Client: The target is whirlin from Apocrita, possibly a single domain of it: MHTVSAATAAMVEEKARVVLARSERAALSQLLADYRTRRMTIEELVVSLGDLLNTHEKLTLLTELRELVDSKDRAAFDDLVYRPRVAMARVCFE

The starting nanobody is: EVQLVESGGGLVQPGGSLRLSCAASGFTLSFYLMSWVRQAPGKGLEWIGRISLSGNTKYNPSLQSLVTISRDNSKNTLYLQMNSLRAEDTATYYCARGPSRSVGPFRYWGQGTTVTVSS

Folding the sequences together gives this model.
Amino acid sequence: MHTVSAATAAMVEEKARVVLARSERAALSQLLADYRTRRMTIEELVVSLGDLLNTHEKLTLLTELRELVDSKDRAAFDDLVYRPRVAMARVCFE
Amino acid sequence: EVQLVESGGGLVQPGGSLRLSCAASGFTLSFYLMSWVRQAPGKGLEWIGRISLSGNTKYNPSLQSLVTISRDNSKNTLYLQMNSLRAEDTATYYCARGPSRSVGPFRYWGQGTTVTVSS
């Protein structure tokens, strides 16, 4: 584990304490763990985060969460995060 | 180990109702987007809907008047209530962990439960 990742994770956790309820923080932690251990793709992660972070205030956490995303996935993260809600619905197709 | 087990399928008459269950083990159901999907004989997969961590539901617009997704977090169980069933609703019904097939294959599926709507 990289020292930068641990410091970044601590910053994410601190902001999550401010904007998320305890059950939401537990879910976020599990989703990030699944992503880090490759049990979840970047696409699955972003869709799950969009649903979890269901208010404007909660969505501000995406800036911090981006720093926890693997460098190879950051372009995909940015692309998926900035898509309109219509595009997000298409990703979750029928 | 992640497992999903669907149950409650069977033979039902047109116009009838049926509630399907999906028992989850090896993970906390309410931490994930959970989907119901179905596959009619000889057809592709059709997404029915999903329920989110916060309990928000989203449905396939063509089905939303006929189905309701719910869960009981204390039993770690997902439900699909279906009403006004028609012959075209005959299918194998699956619960899956994840938002949909379009973001990647579902990694965790149940074995499915078969619903047959016939007079």

Where do they meet?

Consultant: On a mostly helical surface. Numbering each chain sequentially, the binder's CDR1 lies against target Ala26, Gln30, Asp34 and Val47, CDR2 gathers around target Asp51, and CDR3 reaches target Glu44. Every structure and outcome here is computed, with no experiment behind it.

Client: Binder Ser52 hydrogen-bonds to target Asp51, and binder Asn56 grazes target Asn54. Could serine 52 to asparagine with asparagine 56 to aspartate tighten the predicted hold?

Consultant: No, the modelled hold is far looser, with no reliable pose. Extra bulk or negative charge near target Asp51 may be responsible. The start remains the parent sequence, which only an improvement replaces.

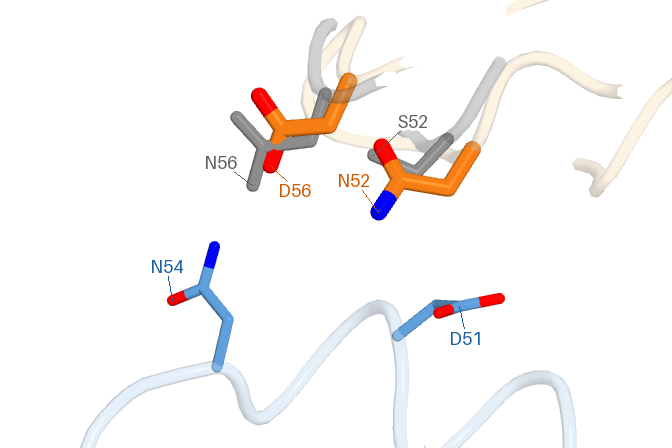
Serine 52 to asparagine and asparagine 56 to aspartate, old side chains gray and new orange, with target Asp51 and Asn54 blue. Only one of the repeated predictions is pictured each time, with dashes for its possible hydrogen bonds; the text follows the consensus of the predictions, so the two can differ.

Client: Binder Tyr108 only brushes target Arg39. Determine whether predicted binding rises after tyrosine 108 to leucine.

Consultant: No, it falls steeply in the prediction, and placement becomes uncertain. So faint a contact doesn't explain that.

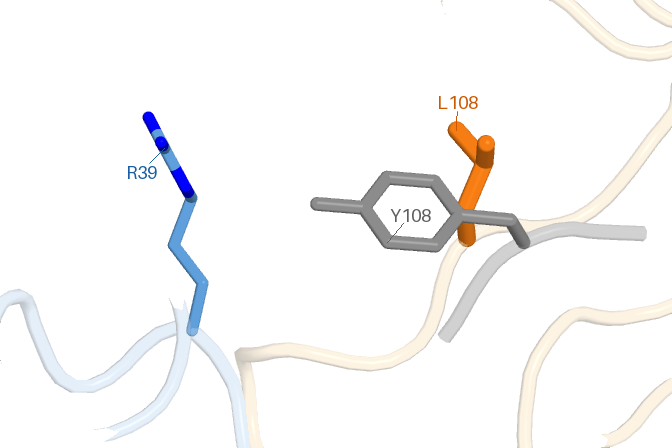
Tyrosine 108 to leucine, with target Arg39.

Client: Binder Lys58 grazes target Ala89, and binder Ser102 hydrogen-bonds to target Val91's backbone. Claim: lysine 58 to serine with serine 102 to arginine improves modelled binding. Agree or disagree?

Consultant: Agree, it is predicted to bind better, and becomes the parent sequence. The arginine forms a salt bridge with target Glu94, while the serine has no steady partner. The charge pairing may help, but neither substitution is tested alone.

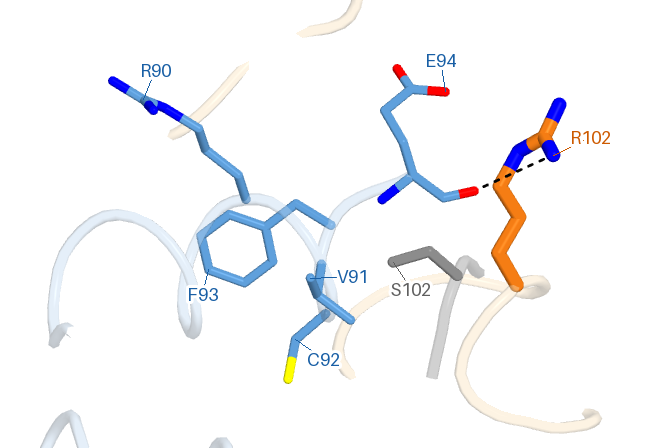
Serine 102 to arginine, with target Val91 and Glu94.

Client: Rate the expected effect of tyrosine 32 to tryptophan, arginine 50 to valine, arginine 97 to lysine and valine 103 to tryptophan. Respectively, the old residues hydrogen-bond to target Asp34, rest on target Phe93, skim target Asp34, and meet target Glu43 and Glu44.

Consultant: Strongly negative, most likely; no dependable complex is predicted. Losing the tyrosine's hydrogen bond is one possible cause.

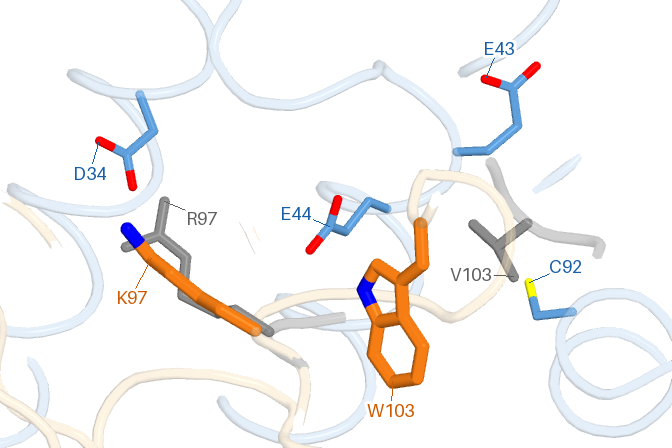
Valine 103 to tryptophan and arginine 97 to lysine, overlaid on the parent pose with target Asp34, Glu43 and Glu44.

Client: Binder Leu53 and Ser54 hydrogen-bond to target Asp51, which binder Asn56 grazes; binder Val103 meets target Glu43 and Glu44. What happens with leucine 53 to valine, serine 54 to glycine, asparagine 56 to threonine and valine 103 to phenylalanine?

Consultant: Predicted binding deteriorates sharply, leaving no trustworthy pose. Glycine has no hydroxyl to offer target Asp51, which may contribute.

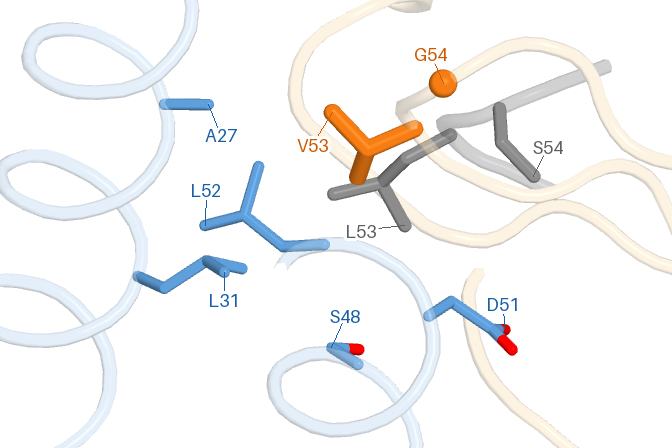
Leucine 53 to valine and serine 54 to glycine, with target Ser48, Asp51 and Leu52.

Client: Binder Ser52 hydrogen-bonds to target Asp51. Could serine 52 to glycine tighten the modelled hold?

Consultant: Yes, a tighter hold is predicted, and the glycine is carried forward. It hardly reaches target Asp51, but binder Leu33 now settles against that residue. Perhaps the extra room lets neighbors fit closer.

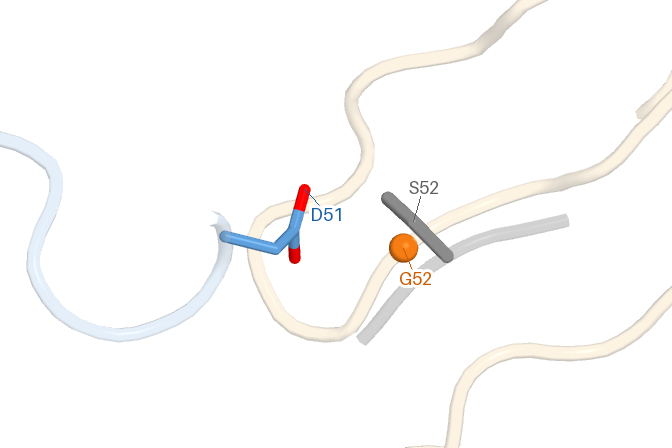
Serine 52 to glycine, with target Asp51.

Client: Binder Gly98 has no steady contact, and binder Ser100 skims target Val91 and Cys92. Determine whether computed binding rises after glycine 98 to lysine with serine 100 to isoleucine.

Consultant: No, computed binding falls a long way. The isoleucine takes over target Glu43 and Glu44 from binder Val103, and the lysine finds no lasting partner, suggesting an unfavorable rearrangement of CDR3.

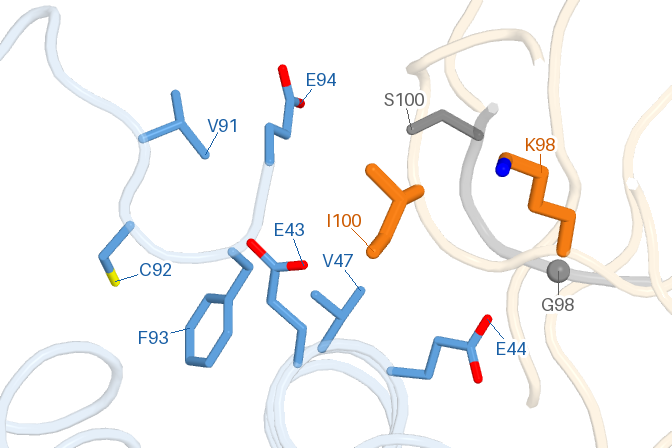
Serine 100 to isoleucine and glycine 98 to lysine, with target Glu43, Glu44 and Val91.

Client: Binder Gly52 and Leu53 adjoin target Asp51, binder Pro99 rests on target Val47, and binder Arg102 hydrogen-bonds to target Arg90's backbone. Claim: glycine 52 to arginine, leucine 53 to arginine, proline 99 to tyrosine and arginine 102 to glutamate improve predicted binding. Agree?

Consultant: Disagree; it is predicted to bind far worse, without a settled pose. Two arginines may crowd target Asp51 despite their complementary charge.

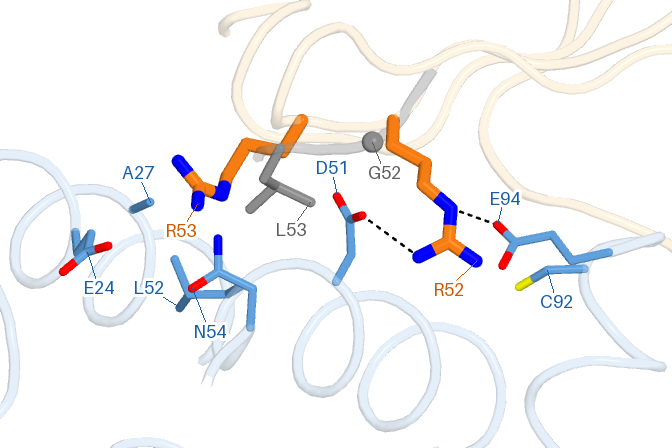
Leucine 53 to arginine and glycine 52 to arginine, with target Asp51 and Leu52.

Client: Rate leucine 33 to tryptophan, glycine 52 to asparagine, serine 58 to aspartate and arginine 102 to serine. The leucine lies on target Val47, Ser48 and Asp51; the others respectively graze target Asp51, touch target Phe93 and bond to target Arg90's backbone.

Consultant: Very negative for predicted affinity, with no clear docking. Added bulk near target Asp51 is a plausible cause.

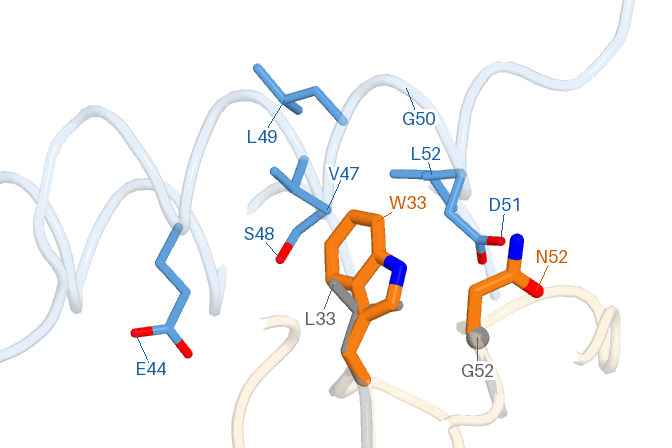
Leucine 33 to tryptophan and glycine 52 to asparagine, overlaid on the parent pose with target Val47, Ser48 and Asp51.

Client: What happens with leucine 33 to phenylalanine, glycine 52 to serine, glycine 104 to glutamate and proline 105 to tyrosine? The first two have those same contacts around target Asp51; the others have no steady ones.

Consultant: Predicted binding improves, giving a new parent sequence. The phenylalanine covers target Val47 and Asp51, the serine regains its hydrogen bond to target Asp51, and the tyrosine meets target Phe93. The glutamate stays unengaged. Aromatic packing may help, though this round cannot apportion credit.

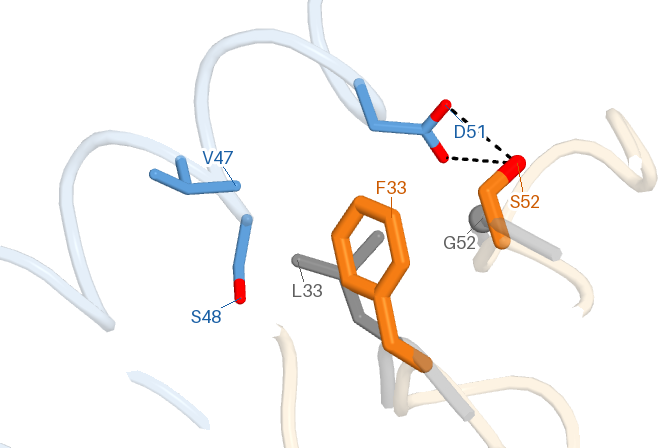
Leucine 33 to phenylalanine and glycine 52 to serine, with target Val47, Ser48 and Asp51.

Client: Could phenylalanine 33 to tryptophan, leucine 53 to isoleucine, arginine 101 to isoleucine and tyrosine 105 to glutamate tighten the predicted hold? The first two contact target Asp51, and the others target Phe93, the arginine through a backbone hydrogen bond.

Consultant: No, the modelled hold is looser. Binder positions 33 and 53 keep their partners. Binder Ile101 touches target Cys92 and Phe93 without that bond, and the glutamate only grazes target Glu44. A poorer fit around target Phe93 may be the cost.

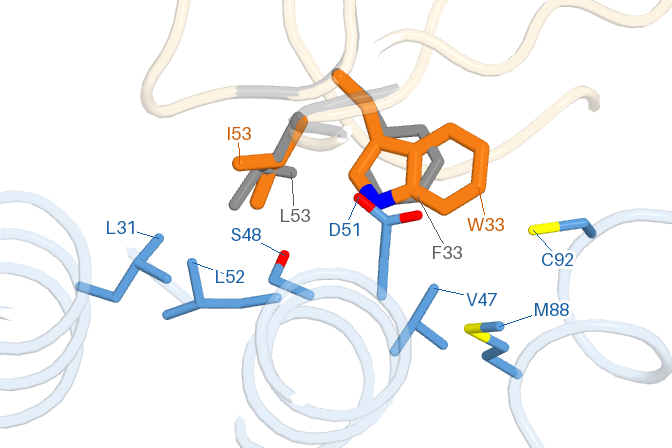
Leucine 53 to isoleucine and phenylalanine 33 to tryptophan, with target Val47, Ser48 and Asp51.

Client: Binder Arg50 now has no consistent target contact. Determine whether predicted binding rises after arginine 50 to glycine.

Consultant: No, it is predicted to fall, although the glycine brushes target Phe93 and binder Phe33 gains target Ser48, Cys92 and Phe93. The contacts don't explain it; the arginine might support the binder's own structure.

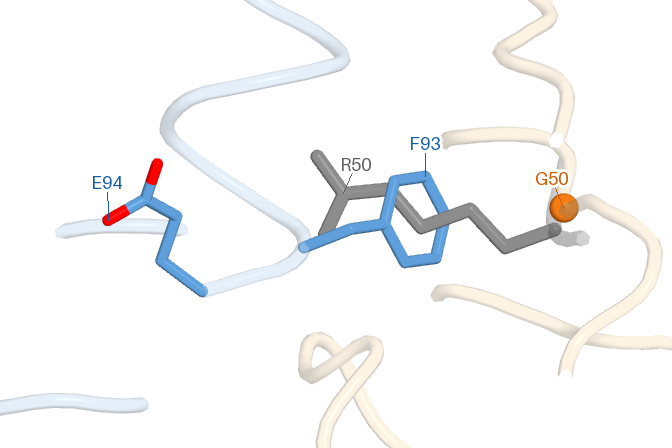
Arginine 50 to glycine, with target Phe93 and Glu94.

Client: Binder Ser100 rests against target Phe93. Claim: serine 100 to phenylalanine makes a better predicted binder. Agree or disagree?

Consultant: Disagree; it is computed to be about equal, so the serine stays. The ring lies against target Glu44 and Val91 instead, apparently an even trade.

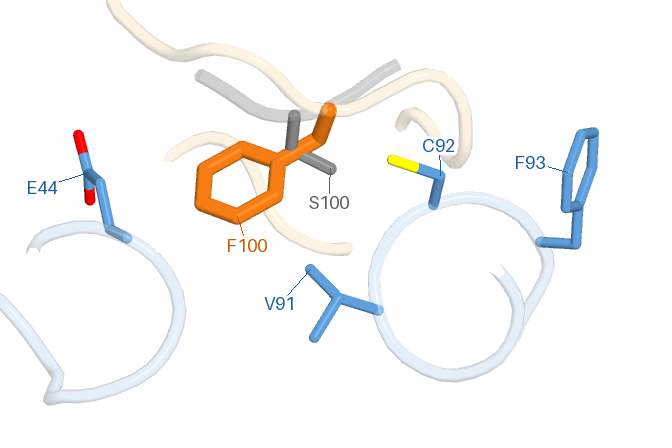
Serine 100 to phenylalanine, with target Glu44, Val91 and Phe93.

Client: Rate phenylalanine 33 to tryptophan, serine 52 to asparagine, arginine 102 to aspartate and glutamate 104 to glycine. The first two engage target Asp51, the arginine skims target Cys92, and the glutamate lacks a steady partner.

Consultant: Heavily negative for expected affinity, and the pose is unresolved. Crowding at target Asp51 is again a suspect.

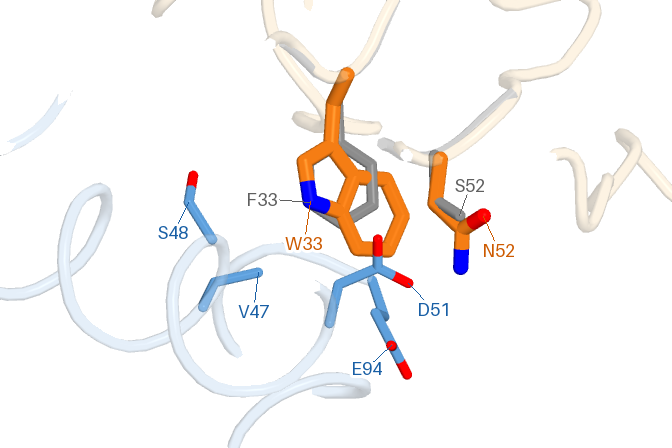
Phenylalanine 33 to tryptophan and serine 52 to asparagine, overlaid on the parent pose with target Val47 and Asp51.

Client: Binder Phe33 covers target Val47 and Asp51, and binder Ser52 hydrogen-bonds to the latter. What happens with phenylalanine 33 to leucine and serine 52 to aspartate?

Consultant: Modelled binding deteriorates greatly, with no convincing placement. Leucine serves in earlier parent sequences, so repulsion between the new aspartate and target Asp51 seems the likelier cause.

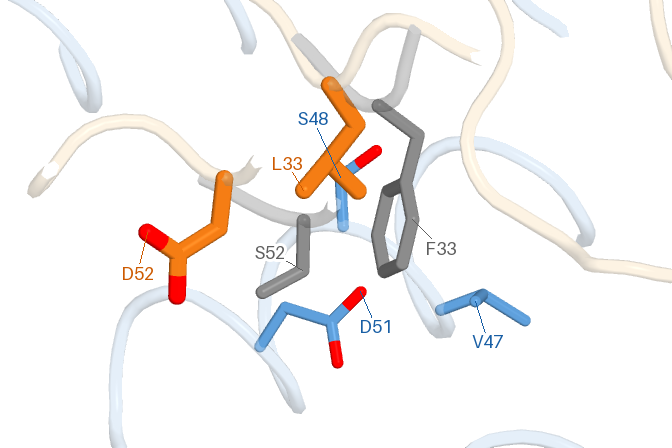
Phenylalanine 33 to leucine and serine 52 to aspartate, with target Val47 and Asp51.

Client: Could methionine 34 to isoleucine, glutamate 104 to glycine, tyrosine 105 to proline and phenylalanine 106 to leucine tighten the computed hold? Only the tyrosine has a steady partner, target Phe93.

Consultant: No, a much looser hold is predicted, with no reliable pose. Losing the aromatic contact or disturbing the binder's internal packing could explain it.

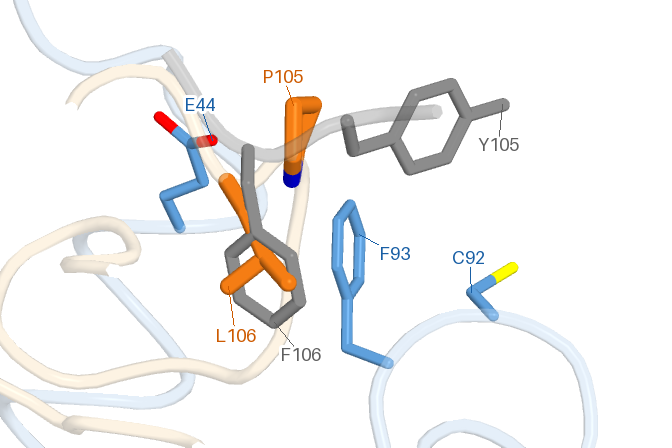
Tyrosine 105 to proline and phenylalanine 106 to leucine, overlaid on the parent pose with target Glu44, Cys92 and Phe93.

Client: Binder Phe31 lies across target Ala26, Ala27 and Gln30. Determine whether predicted binding rises after phenylalanine 31 to leucine.

Consultant: No, predicted binding drops sharply and the docking becomes uncertain. The small alanines probably leave a flat patch that a ring covers better than a branched chain.

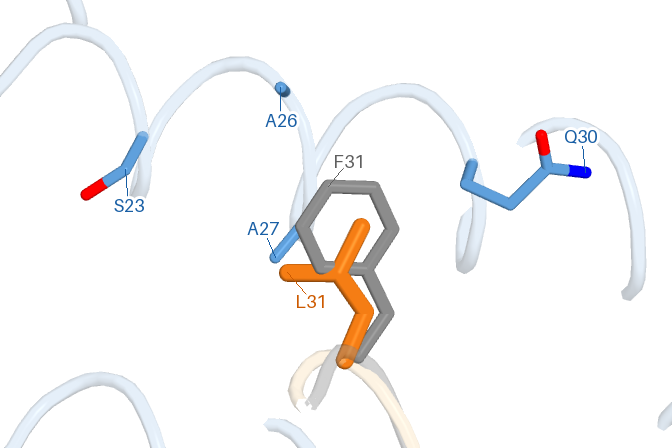
Phenylalanine 31 to leucine, overlaid on the parent pose with target Ala26, Ala27 and Gln30.

Client: Which design comes out best?

Consultant: The one from round ten, predicted to bind far better than the start, with a confidently modelled interface: EVQLVESGGGLVQPGGSLRLSCAASGFTLSFYFMSWVRQAPGKGLEWIGRISLSGNTSYNPSLQSLVTISRDNSKNTLYLQMNSLRAEDTATYYCARGPSRRVEYFRYWGQGTTVTVSS

It carries leucine 33 to phenylalanine, lysine 58 to serine, serine 102 to arginine, glycine 104 to glutamate and proline 105 to tyrosine.

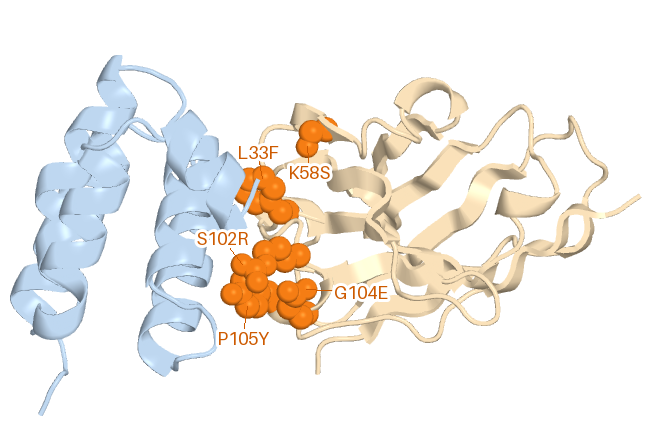
The whole final complex, target pale blue and binder pale orange, with side chains differing from the start as orange spheres.

Client: So what does this target want?

Consultant: The predictions favor an aromatic CDR1: Phe31 over the target's alanines, Tyr32 bonding to target Asp34, and Phe33 on target Val47, though only Phe31 is tested alone. Around target Asp51, they favor serine or glycine at binder position 52, with hydrogen bonds from binder Ser54 and the Leu53 backbone. In the favored CDR3, Tyr105 and the Arg101 backbone hold target Phe93, while Pro99 and Arg107 meet target Glu44, the arginine through a salt bridge.

They disfavor asparagine, aspartate or arginine at binder position 52 and tryptophan at 33, although each appears only alongside other substitutions. They also favor keeping binder Arg50 and Tyr108, whose replacements cost predicted binding even though these residues scarcely touch the target.